# Redesigning a Nanobody Against Ribosomal Protein uL23, One Trial at a Time

The target is the large ribosomal subunit protein uL23 from unclassified Maricaulis, and the binder is a nanobody.

Target sequence: MSVAARHYDVILSPVFTEKSTLLEEGKNAFYVPVSATKKEIKEAVEAIWAHEKKTVVAVNTIKIHGKVKRFRGMLGKRNDQKKAIVTFEDGKSLDLTGDF

Starting nanobody: DVQLVESGGGLVQPGGSLRLSCAASGRSISYAASGWFRQAPGKEREFVVAINPKGKTKDAVSLEGRFTISRDNAKNTVYLQINSLRPEDTAVYYCASILFYSGRSPYPEEVYDYWGQGTLVTVSS

Folding the sequences together gives this model.
């Protein structure tokens, strides 16, 4: 039984270094494609972690602009990123770093 | 769309050792929990060992620590080291992955999103 592949195209990776205050507020952060919509992010999180039976009530996105760097005397720019902060109805974050 | 391919199976003597590999493609497994299961002829598939993204491991108590999982993130590959092989270890060994781990139990098969096709280990009697 697998999650539809489109949802894994929306959620690229968890943000493991996110501040502990987000976790205490019932929130998690994820990297997503710049083009990802809040609806797509909500649906993907709910599908990927369906076993947790969580309902997403808010998605806040933050676009992170790429830094300009020189390469052999020429300027280059890293790709832009998008971070999604997801808030759950029950006020409890996903335990992405928990023990077995 | 992760693909898992096991390799390294074969015929071994009792008391020997074997290392199985599980190469993942399509996506990084550095955020995944990965596990090994096995299915002996006529038996149900059973949990062997798992590793989480932080490197913590759980193994089946009945296997007495003879099975060690490890991961090489640079090669996107998970390994199973099997020591002190016994004839009852004869089985098809399967690699499995929970792509985005969330602190759940690694024992049930249903928590794993992706599975390899398996590699046969035969321990001569």
């Amino acid at each position: 039984m697998s999650v539809a592949a489109r949802h894994y195209d929306v959620i690229l990776s968890p943000v493991f270094t996110e501040k502990s205050t987000l976790l205490e507020e019932g929130k998690n952060a994820f990297y997503v494609p710049v083009s990802a919509t809040k609806k797509e992010i909500k649906e993907a999180v709910e599908a990927i972690w369906a076993h947790e039976k969580k309902t997403v009530v808010a998605v806040n996105t933050i676009k992170i602009h790429g830094k300009v760097k020189r390469f052999r005397g020429m300027l280059g720019k890293r790709n832009d990123q998008k971070k999604a902060i997801v808030t759950f109805e029950d006020g409890k974050s996903l335990d992405l770093t928990g023990d077995f | 769309d992760v693909q898992l391919v096991e390799s390294g199976g074969g015929l071994v003597q009792p008391g020997g050792s074997l290392r199985l590999s599980c190469a993942a493609s399509g996506r990084s497994i550095s955020y995944a929990a990965s596990g090994w299961f096995r299915q002996a002829p006529g038996k149900e598939r059973e949990f062997v060992v798992a590793i989480n993204p932080k490197g913590k491991t759980k193994d089946a108590v009945s296997l007495e620590g003879r099975f060690t999982i490890s991961r090489d993130n640079a090669k996107n590959t998970v390994y199973l080291q099997i020591n002190s092989l016994r004839p009852e270890d004869t089985a098809v060994y399967y690699c499995a992955s929970i792509l985005f781990y969330s602190g759940r139990s690694p024992y049930p098969e249903e928590v794993y999103d992706y599975w390899g096709q398996g590699t046969l280990v035969t321990v001569s009697s």

Structures and outcomes alike were computed: each variant was judged on a modelled complex and how favorable its interface looked, and nothing was measured in a laboratory. Residues are counted straight along each chain as shown, not by an antibody numbering scheme.

## Trial 1: positions 102, 110 and 113

This trial combined three substitutions in the nanobody's third loop (CDR3): serine 102 to asparagine, glutamate 110 to aspartate, and aspartate 113 to threonine. The variant ranked higher than the starting design in predicted binding, so all three were carried forward in the new parent.

Ser102 had hydrogen-bonded to the target's His51 and Glu52. Asn102 instead bonded to the backbone of the target's Ile48 and packed against Trp49 and His51. Asp110 packed on the target's Met1, where Glu110 had made no steady contact. Thr113 gave up Asp113's hydrogen bond to the target's Tyr8 but bonded to the backbone of Val3 and packed on Ala5 and Tyr8. The extra contacts may explain the gain, though the trial cannot divide credit among the three.

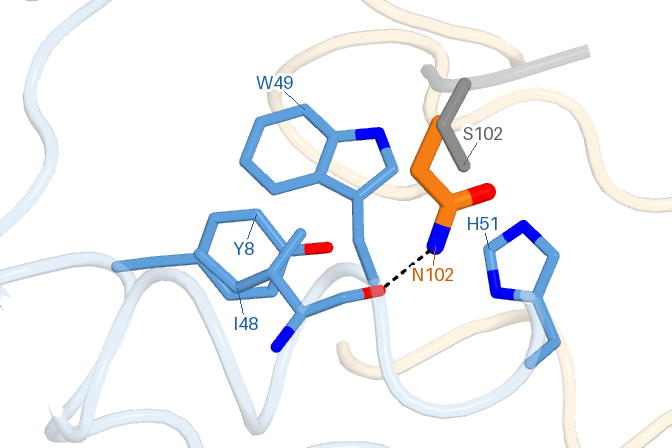
Serine 102 to asparagine, with the old side chain in gray, the new one in orange, and the target's Tyr8, Ile48, Trp49 and His51 in blue. These views use one predicted model apiece and draw its polar contacts as dashes; only those that persist from model to model count as bonds in the text.

## Trial 2: tyrosine 114 to arginine

The substitution of tyrosine 114 to arginine, late in CDR3, sharply diminished predicted binding, and the parent stayed as it was.

In the parent, Tyr114 lay against the target's Ala5 and Tyr8, both on a helix. With arginine there, the model no longer placed the binder reliably, so no new contacts can be read from it. A plausible reason is the loss of the aromatic ring, which had offered a broad, mostly nonpolar face to this small patch.

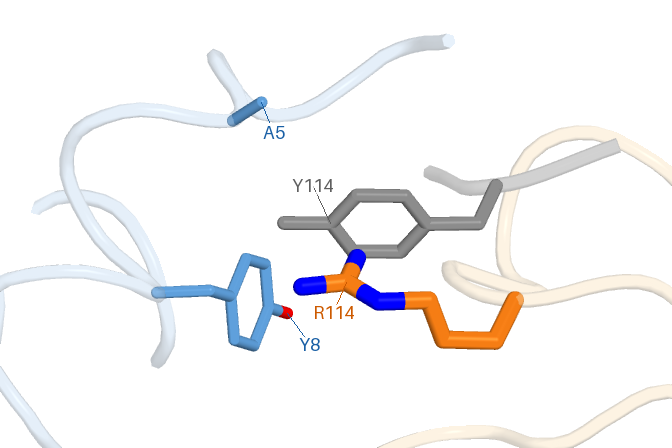
Tyrosine 114 to arginine, near the target's Ala5 and Tyr8.

## Trial 3: positions 54, 56 and 100

Lysine 54 to phenylalanine and lysine 56 to arginine, both in CDR2, were joined by phenylalanine 100 to tyrosine in CDR3. Computed binding went down, and none of the three was kept.

Phe54 still packed on the target's Thr97 but lost Lys54's hydrogen bond to that residue's backbone. Arg56 made only slight contact, without the salt bridge Lys56 had formed with the target's Asp99. Tyr100 kept much of Phe100's nonpolar packing and gained a hydrogen bond to the backbone of Ile11, yet lost contact with Ile48 and Trp49. Fewer charged and nonpolar contacts may account for the drop, but the trial does not show which substitution mattered most.

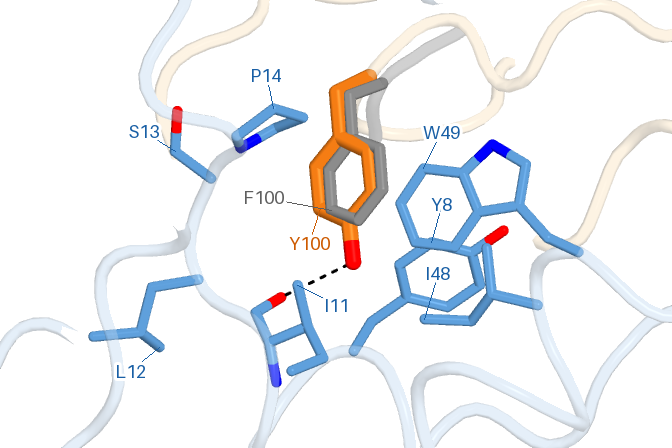
Phenylalanine 100 to tyrosine, among the target's Tyr8, Ile11, Leu12, Ser13, Pro14, Ile48 and Trp49.

## Trial 4: tyrosine 114 to isoleucine

Position 114 came up again, this time as tyrosine 114 to isoleucine. The variant ranked far lower in predicted binding, leaving the parent unchanged.

Isoleucine is nonpolar, as arginine is not, but it too lacks an aromatic ring. The model again gave no dependable placement, so the packing of Tyr114 on the target's Ala5 and Tyr8 had no readable replacement. Together with trial 2, this suggests that greasiness alone does not substitute for the ring here.

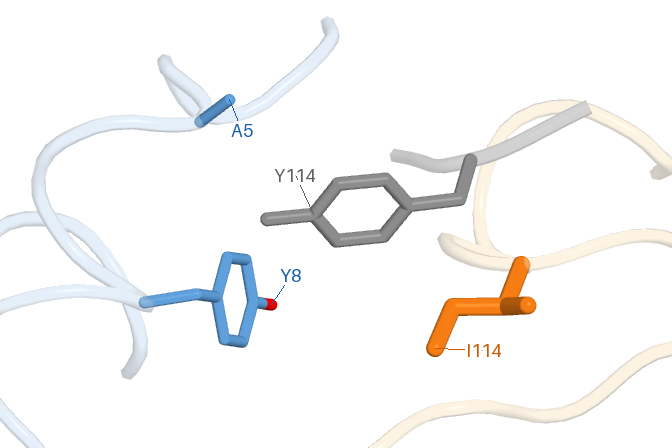
Tyrosine 114 to isoleucine, near the target's Ala5 and Tyr8.

## Trial 5: proline 106 to arginine

Proline 106 to arginine, in CDR3, brought a large fall in predicted affinity. The parent kept its proline.

Pro106 had packed on the target's Phe100, near the end of the target chain. Arg106 found no steady contact. Elsewhere, the binder's Lys54 gained a salt bridge with the target's Asp99 and its Tyr101 packed on Thr97, but these did not offset the change. Replacing a compact nonpolar side chain with a long charged one probably suited the aromatic Phe100 poorly.

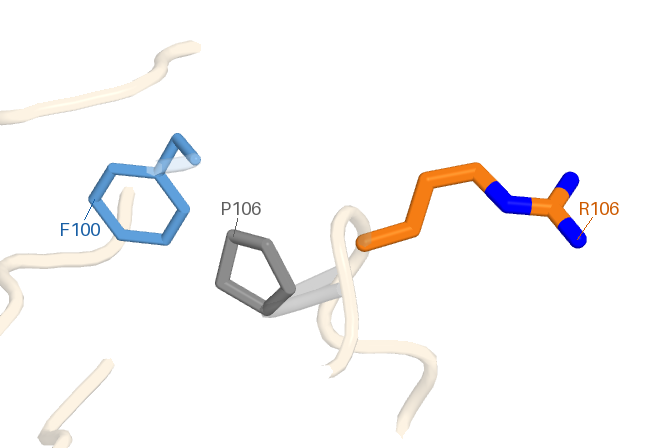
Proline 106 to arginine, beside the target's Phe100.

## Trial 6: threonine 113 to phenylalanine

With threonine 113 to phenylalanine, computed binding went down, and the threonine introduced in trial 1 stayed.

Thr113 had done two jobs: its side chain hydrogen-bonded to the backbone of the target's Val3, and it packed on Ala5 and Tyr8. Phe113 kept the packing and added Ala4, but the hydrogen bond disappeared. The binder's Asp110 also lost its packing on Met1. A likely factor is that phenylalanine's side chain has no polar group with which to replace the lost bond.

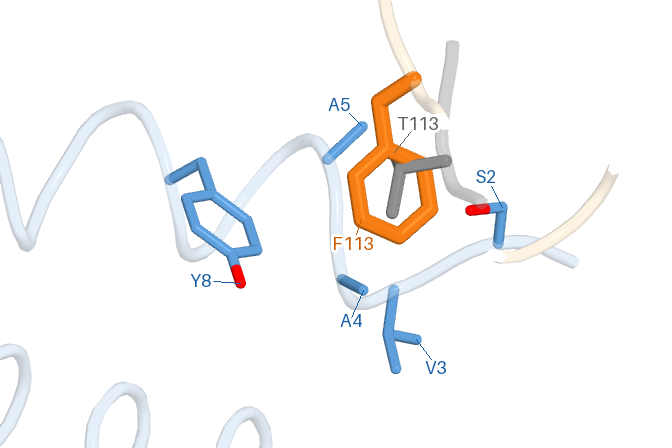
Threonine 113 to phenylalanine, near the target's Ser2, Val3, Ala4, Ala5 and Tyr8.

## Trial 7: leucine 99 to glycine

Leucine 99 to glycine, early in CDR3, was predicted to boost binding, and the glycine variant became the parent.

Leu99 had packed on the target's Tyr8, while Gly99, with no side chain to speak of, scarcely met it. Other parts of the binder shifted: Arg27 packed on Tyr8, Ala33 packed on the target's Phe100, and Lys54 formed a salt bridge with Asp99. Against that, Phe100 of the binder lost Ile48 and Tyr101 lost Gly98. The gain may come from these rearrangements, since the glycine itself contributed little contact.

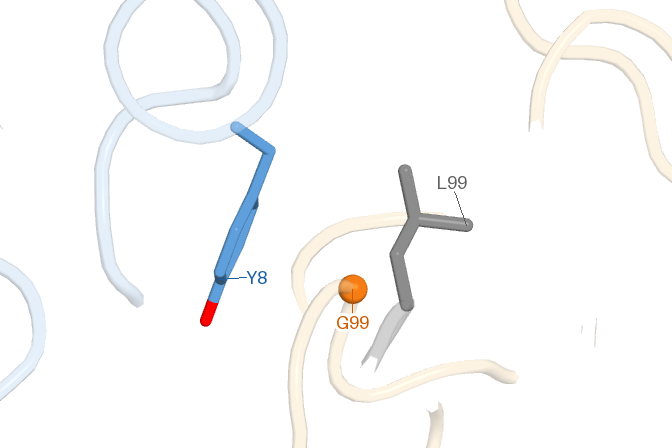
Leucine 99 to glycine, beside the target's Tyr8.

## Trial 8: positions 56, 102 and 110

Lysine 56 to glycine, asparagine 102 to tyrosine, and aspartate 110 to glutamate were tried together. Predicted binding diminished greatly, and the parent was retained.

Before the change, Lys56 only grazed the target's Asp99 and Phe100. Asn102 was busier, bonding to the backbone of Ile48 and packing on Ile48, Trp49 and His51, while Asp110 packed on Met1 and paired with Ser2 backbone to backbone. The variant had no reliable modelled placement, so its contacts cannot explain the result or separate the three substitutions.

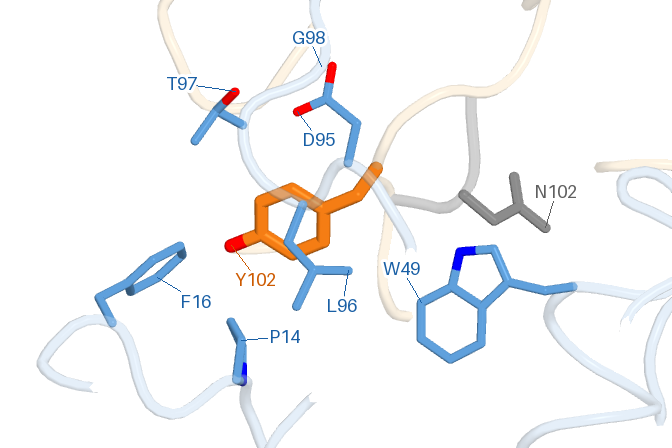
Asparagine 102 to tyrosine, with the target's Pro14, Phe16, Trp49, Asp95, Leu96, Thr97 and Gly98.

## Trial 9: positions 52, 98 and 99

This trial joined asparagine 52 to aspartate in CDR2 with isoleucine 98 to asparagine and glycine 99 to leucine in CDR3. The variant ranked higher in computed binding, and all three substitutions were carried forward, which returned position 99 to its original leucine.

Asp52 kept Asn52's packing on the target's Phe100 and added a hydrogen bond to that residue's backbone, despite sitting near the like-charged Asp99. Residue 98 only brushed Tyr8 before and after; Leu99 packed on it again. The new bond from Asp52 may have helped, but the gain belongs to the set.

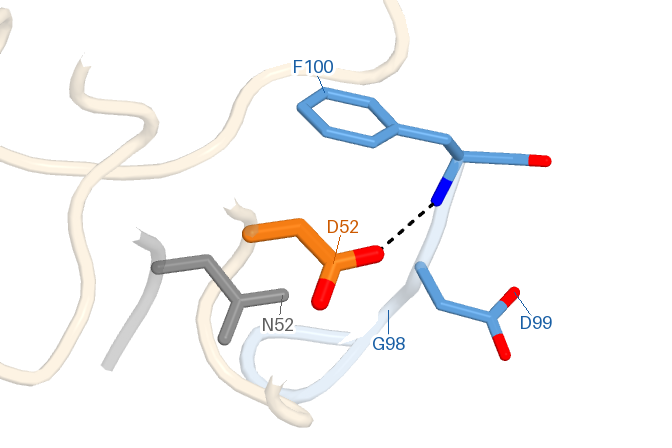
Asparagine 52 to aspartate, near the target's Gly98, Asp99 and Phe100.

## Trial 10: arginine 27 to tyrosine

Arginine 27 to tyrosine, in CDR1, caused a steep drop in predicted affinity, so the parent did not change.

Arg27's side chain had hydrogen-bonded to the backbone of the target's Tyr8, Ile11 and Leu12, and it also packed on Leu12. Tyr27 held no steady contact with the target. New contacts elsewhere, including a salt bridge from the binder's Lys56 to Asp99, did not make up for it. Arginine's side chain can form several hydrogen bonds at once, and losing that cluster is the probable cause.

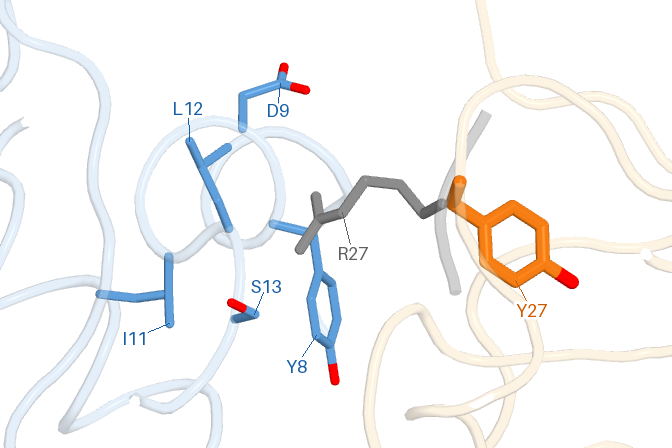
Arginine 27 to tyrosine, near the target's Tyr8, Asp9, Ile11, Leu12 and Ser13.

## Trial 11: positions 52, 112 and 114

The substitutions here were aspartate 52 to tyrosine, tyrosine 112 to asparagine, and tyrosine 114 to serine. Together they ranked far lower in predicted binding, and none was adopted.

Asp52 had been bonding to the backbone of the target's Phe100, Tyr112 lightly touched Ser2, and Tyr114 packed on Ala5 and Tyr8. None of the replacements was placed reliably. Serine 114 was the third replacement without an aromatic ring to accompany a severe drop, which fits the earlier trials, but the other two changes may have contributed.

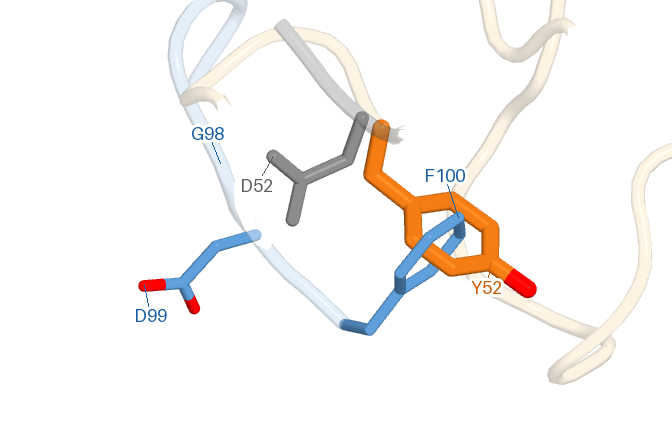
Aspartate 52 to tyrosine, laid onto the earlier design's pose near the target's Gly98, Asp99 and Phe100.

## Trial 12: positions 52, 53 and 110

Aspartate 52 to tyrosine returned, now with proline 53 to asparagine and aspartate 110 to threonine. Computed binding again went down by a wide margin, and the parent held.

Asp110 had by now gained a side-chain hydrogen bond to the backbone of the target's Met1, along with packing on Met1 and Ser2. Pro53 merely skimmed Leu96 and Gly98. The variant's placement was too uncertain to interpret. Both trials with Tyr52 fared badly, but each carried other changes, so the blame stays shared.

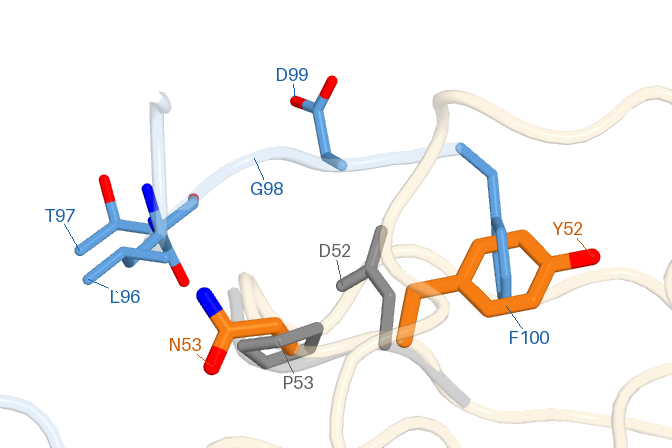
Aspartate 52 to tyrosine and proline 53 to asparagine, laid onto the earlier design's pose near the target's Leu96, Thr97, Gly98, Asp99 and Phe100.

## Trial 13: valine 111 to phenylalanine

Valine 111 to phenylalanine, in CDR3, was predicted to diminish binding, and valine remained in the parent.

Neither side chain made steady contact with the target, and no other contact changed. The interface therefore does not explain the result. Phenylalanine is much bulkier than valine, so an effect within the nanobody's own loop is possible, but the model offers no direct evidence for it.

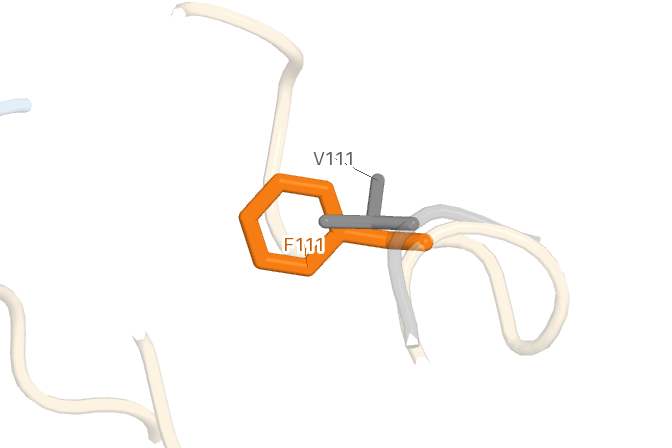
Valine 111 to phenylalanine, with no target residue close enough to be drawn.

## Trial 14: aspartate 110 to histidine

Aspartate 110 to histidine lowered predicted affinity severely, and the parent kept aspartate.

His110 still packed on the target's Met1, but it lost Asp110's side-chain hydrogen bond to the backbone of Met1 and its packing on Ser2. Because this substitution was made alone, it shows the position's importance more clearly than earlier combinations did. The likely loss is that of a small, negatively charged side chain able to bond to the start of the target chain.

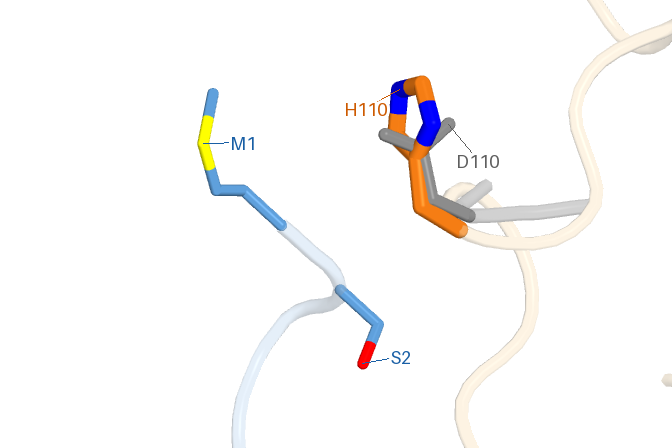
Aspartate 110 to histidine, near the target's Met1 and Ser2.

## Trial 15: positions 52, 53 and 56

Three CDR2 substitutions were combined: aspartate 52 to asparagine, proline 53 to glycine, and lysine 56 to arginine. The variant ranked lower in computed binding, and the parent was unchanged.

Asn52 still packed on the target's Phe100 but lost the bond to its backbone. Gly53 had no steady contact. Arg56 did form a salt bridge with Asp99, so that attraction alone was not enough. Losing Asp52's hydrogen bond may have weighed on the result, though the three changes cannot be separated.

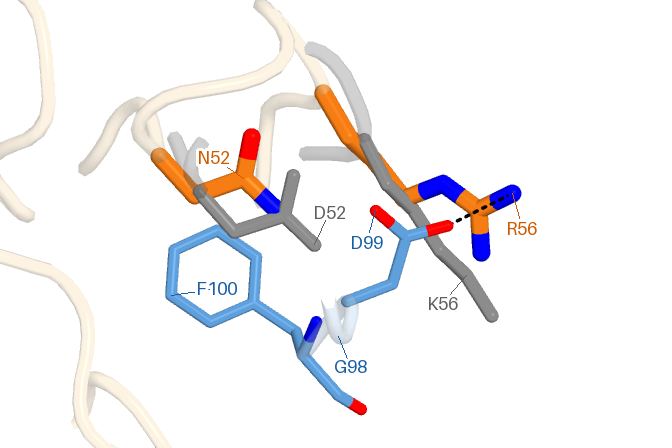
Aspartate 52 to asparagine and lysine 56 to arginine, near the target's Gly98, Asp99 and Phe100.

## Trial 16: positions 101, 103 and 110

Tyrosine 101 to leucine, glycine 103 to phenylalanine, and aspartate 110 to glutamate all fell within CDR3. Predicted binding dropped heavily, and the parent remained in place.

Leu101 kept its backbone hydrogen bond to the target's Trp49 but lost Tyr101's side-chain bond to the backbone of Asp99 and its packing on Gly98, Asp99 and Phe100. Phe103 gained packing on Phe100, while Glu110 only grazed Met1. Leucine cannot hydrogen-bond through its side chain, a probable part of the loss, alongside the weaker contact at 110.

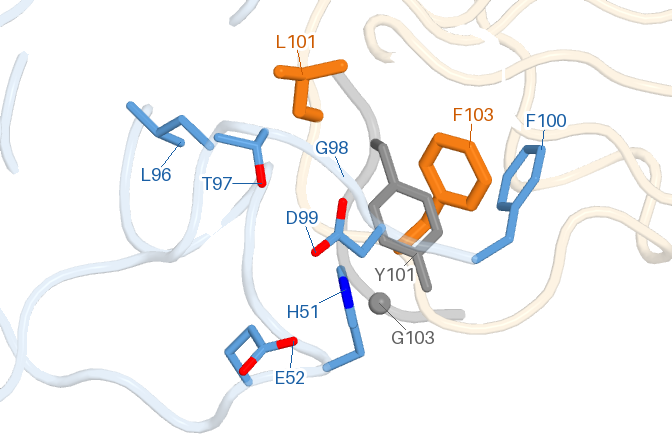
Tyrosine 101 to leucine and glycine 103 to phenylalanine, near the target's His51, Glu52, Leu96, Thr97, Gly98, Asp99 and Phe100.

## Trial 17: leucine 99 to phenylalanine

Leucine 99 to phenylalanine was predicted to weaken binding greatly, and leucine stayed.

Leu99 had packed on the target's Tyr8; Phe99 made no steady contact. The binder's Asn102 gained contact with His51, but Tyr101 lost its backbone hydrogen bond to Trp49. Glycine and leucine had both appeared in higher-ranking variants at this position, so the larger size of phenylalanine is a reasonable suspect.

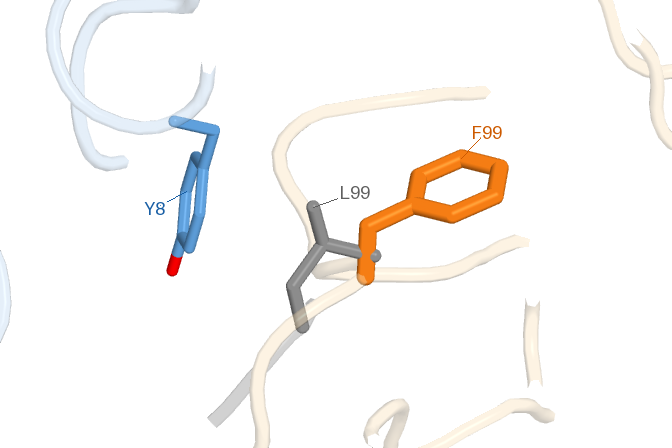
Leucine 99 to phenylalanine, beside the target's Tyr8.

## Trial 18: tyrosine 107 to glutamate

Tyrosine 107 to glutamate, in CDR3, raised predicted affinity and was carried forward in a new parent.

Residue 107 did not steadily touch the target before or after. Elsewhere, the binder's Lys54 and Lys56 both formed salt bridges with the target's Asp99, while Lys58 lost its packing on Phe100 and Tyr101 lost its packing on Asp99. The paired salt bridges may have contributed, but the contacts do not show how a change at 107 would bring them about.

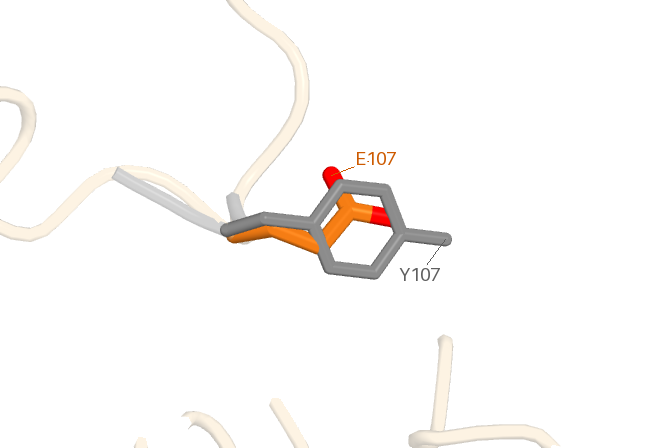
Tyrosine 107 to glutamate, with no target residue close enough to be drawn.

## Trial 19: positions 102, 113 and 114

The last trial placed three arginines in CDR3: asparagine 102 to arginine, threonine 113 to arginine, and tyrosine 114 to arginine. Computed binding fell drastically, and the parent was kept.

Asn102 and Thr113 had bonded to the backbones of the target's Ile48 and Val3, while Tyr114 packed on Ala5 and Tyr8. The arginines had no reliable modelled placement. Arginine 114 had already accompanied a severe drop on its own, so it may account for much of this one; the effects of the other two remain unresolved.

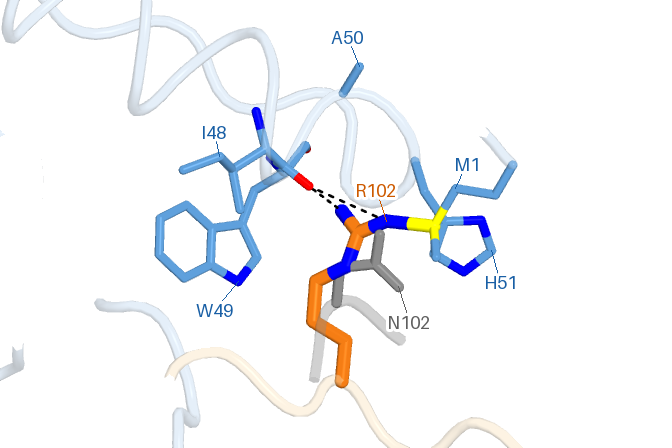
Asparagine 102 to arginine, near the target's Met1, Ile48, Trp49, Ala50 and His51.

## The final design

The overall best was the parent set in trial 18. It differs from the starting nanobody by asparagine 52 to aspartate, isoleucine 98 to asparagine, serine 102 to asparagine, tyrosine 107 to glutamate, glutamate 110 to aspartate, and aspartate 113 to threonine. It ranked far higher than the start in predicted binding, and its interface was modelled with confidence.

Final nanobody: DVQLVESGGGLVQPGGSLRLSCAASGRSISYAASGWFRQAPGKEREFVVAIDPKGKTKDAVSLEGRFTISRDNAKNTVYLQINSLRPEDTAVYYCASNLFYNGRSPEPEDVYTYWGQGTLVTVSS

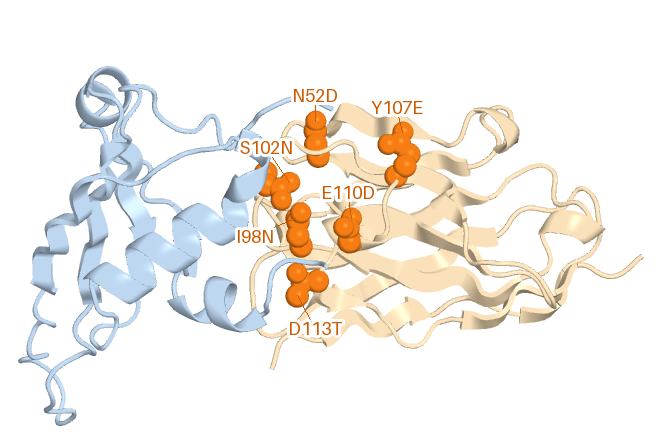
The whole final complex, with the target in pale blue, the binder in pale orange, and the side chains that differ from the start as orange spheres.

## What this target wants from a binder

For the helix that includes the target's Ala5 and Tyr8, the predictions favor an aromatic side chain at binder position 114: arginine and isoleucine each failed alone, and serine failed in company. Position 113 favors threonine, which can both bond and pack. Position 99 accepts leucine or glycine, but not the bulk of phenylalanine.

Near the start of the target chain, position 110 favors aspartate. Histidine did badly alone, and glutamate and threonine appeared only in combinations that ranked far lower. Arginine 27 is worth keeping for its bonds to the target's backbone, at least over tyrosine.

Around the target's Phe100, proline 106 is favored over arginine. Aspartate 52 and tyrosine 101 also look valuable for bonding to the nearby backbone, though their replacements were tested only in groups. Lysines 54 and 56 can pair with the target's negative Asp99, but a salt bridge there did not guarantee a better ranking.

Phenylalanine 100 of the binder fills a largely nonpolar pocket that includes the target's Ile48 and Trp49, and asparagine 102 bonds beside it. Both seem worth preserving, with the same caution about combined trials.

Finally, positions 107 and 111 changed the predictions without touching the target: glutamate helped at 107, and phenylalanine hurt at 111. What to avoid, then, is charge or bulk placed where a snug nonpolar contact already exists, the loss of side chains that bond to the target's backbone, and the assumption that a residue away from the interface is free to change.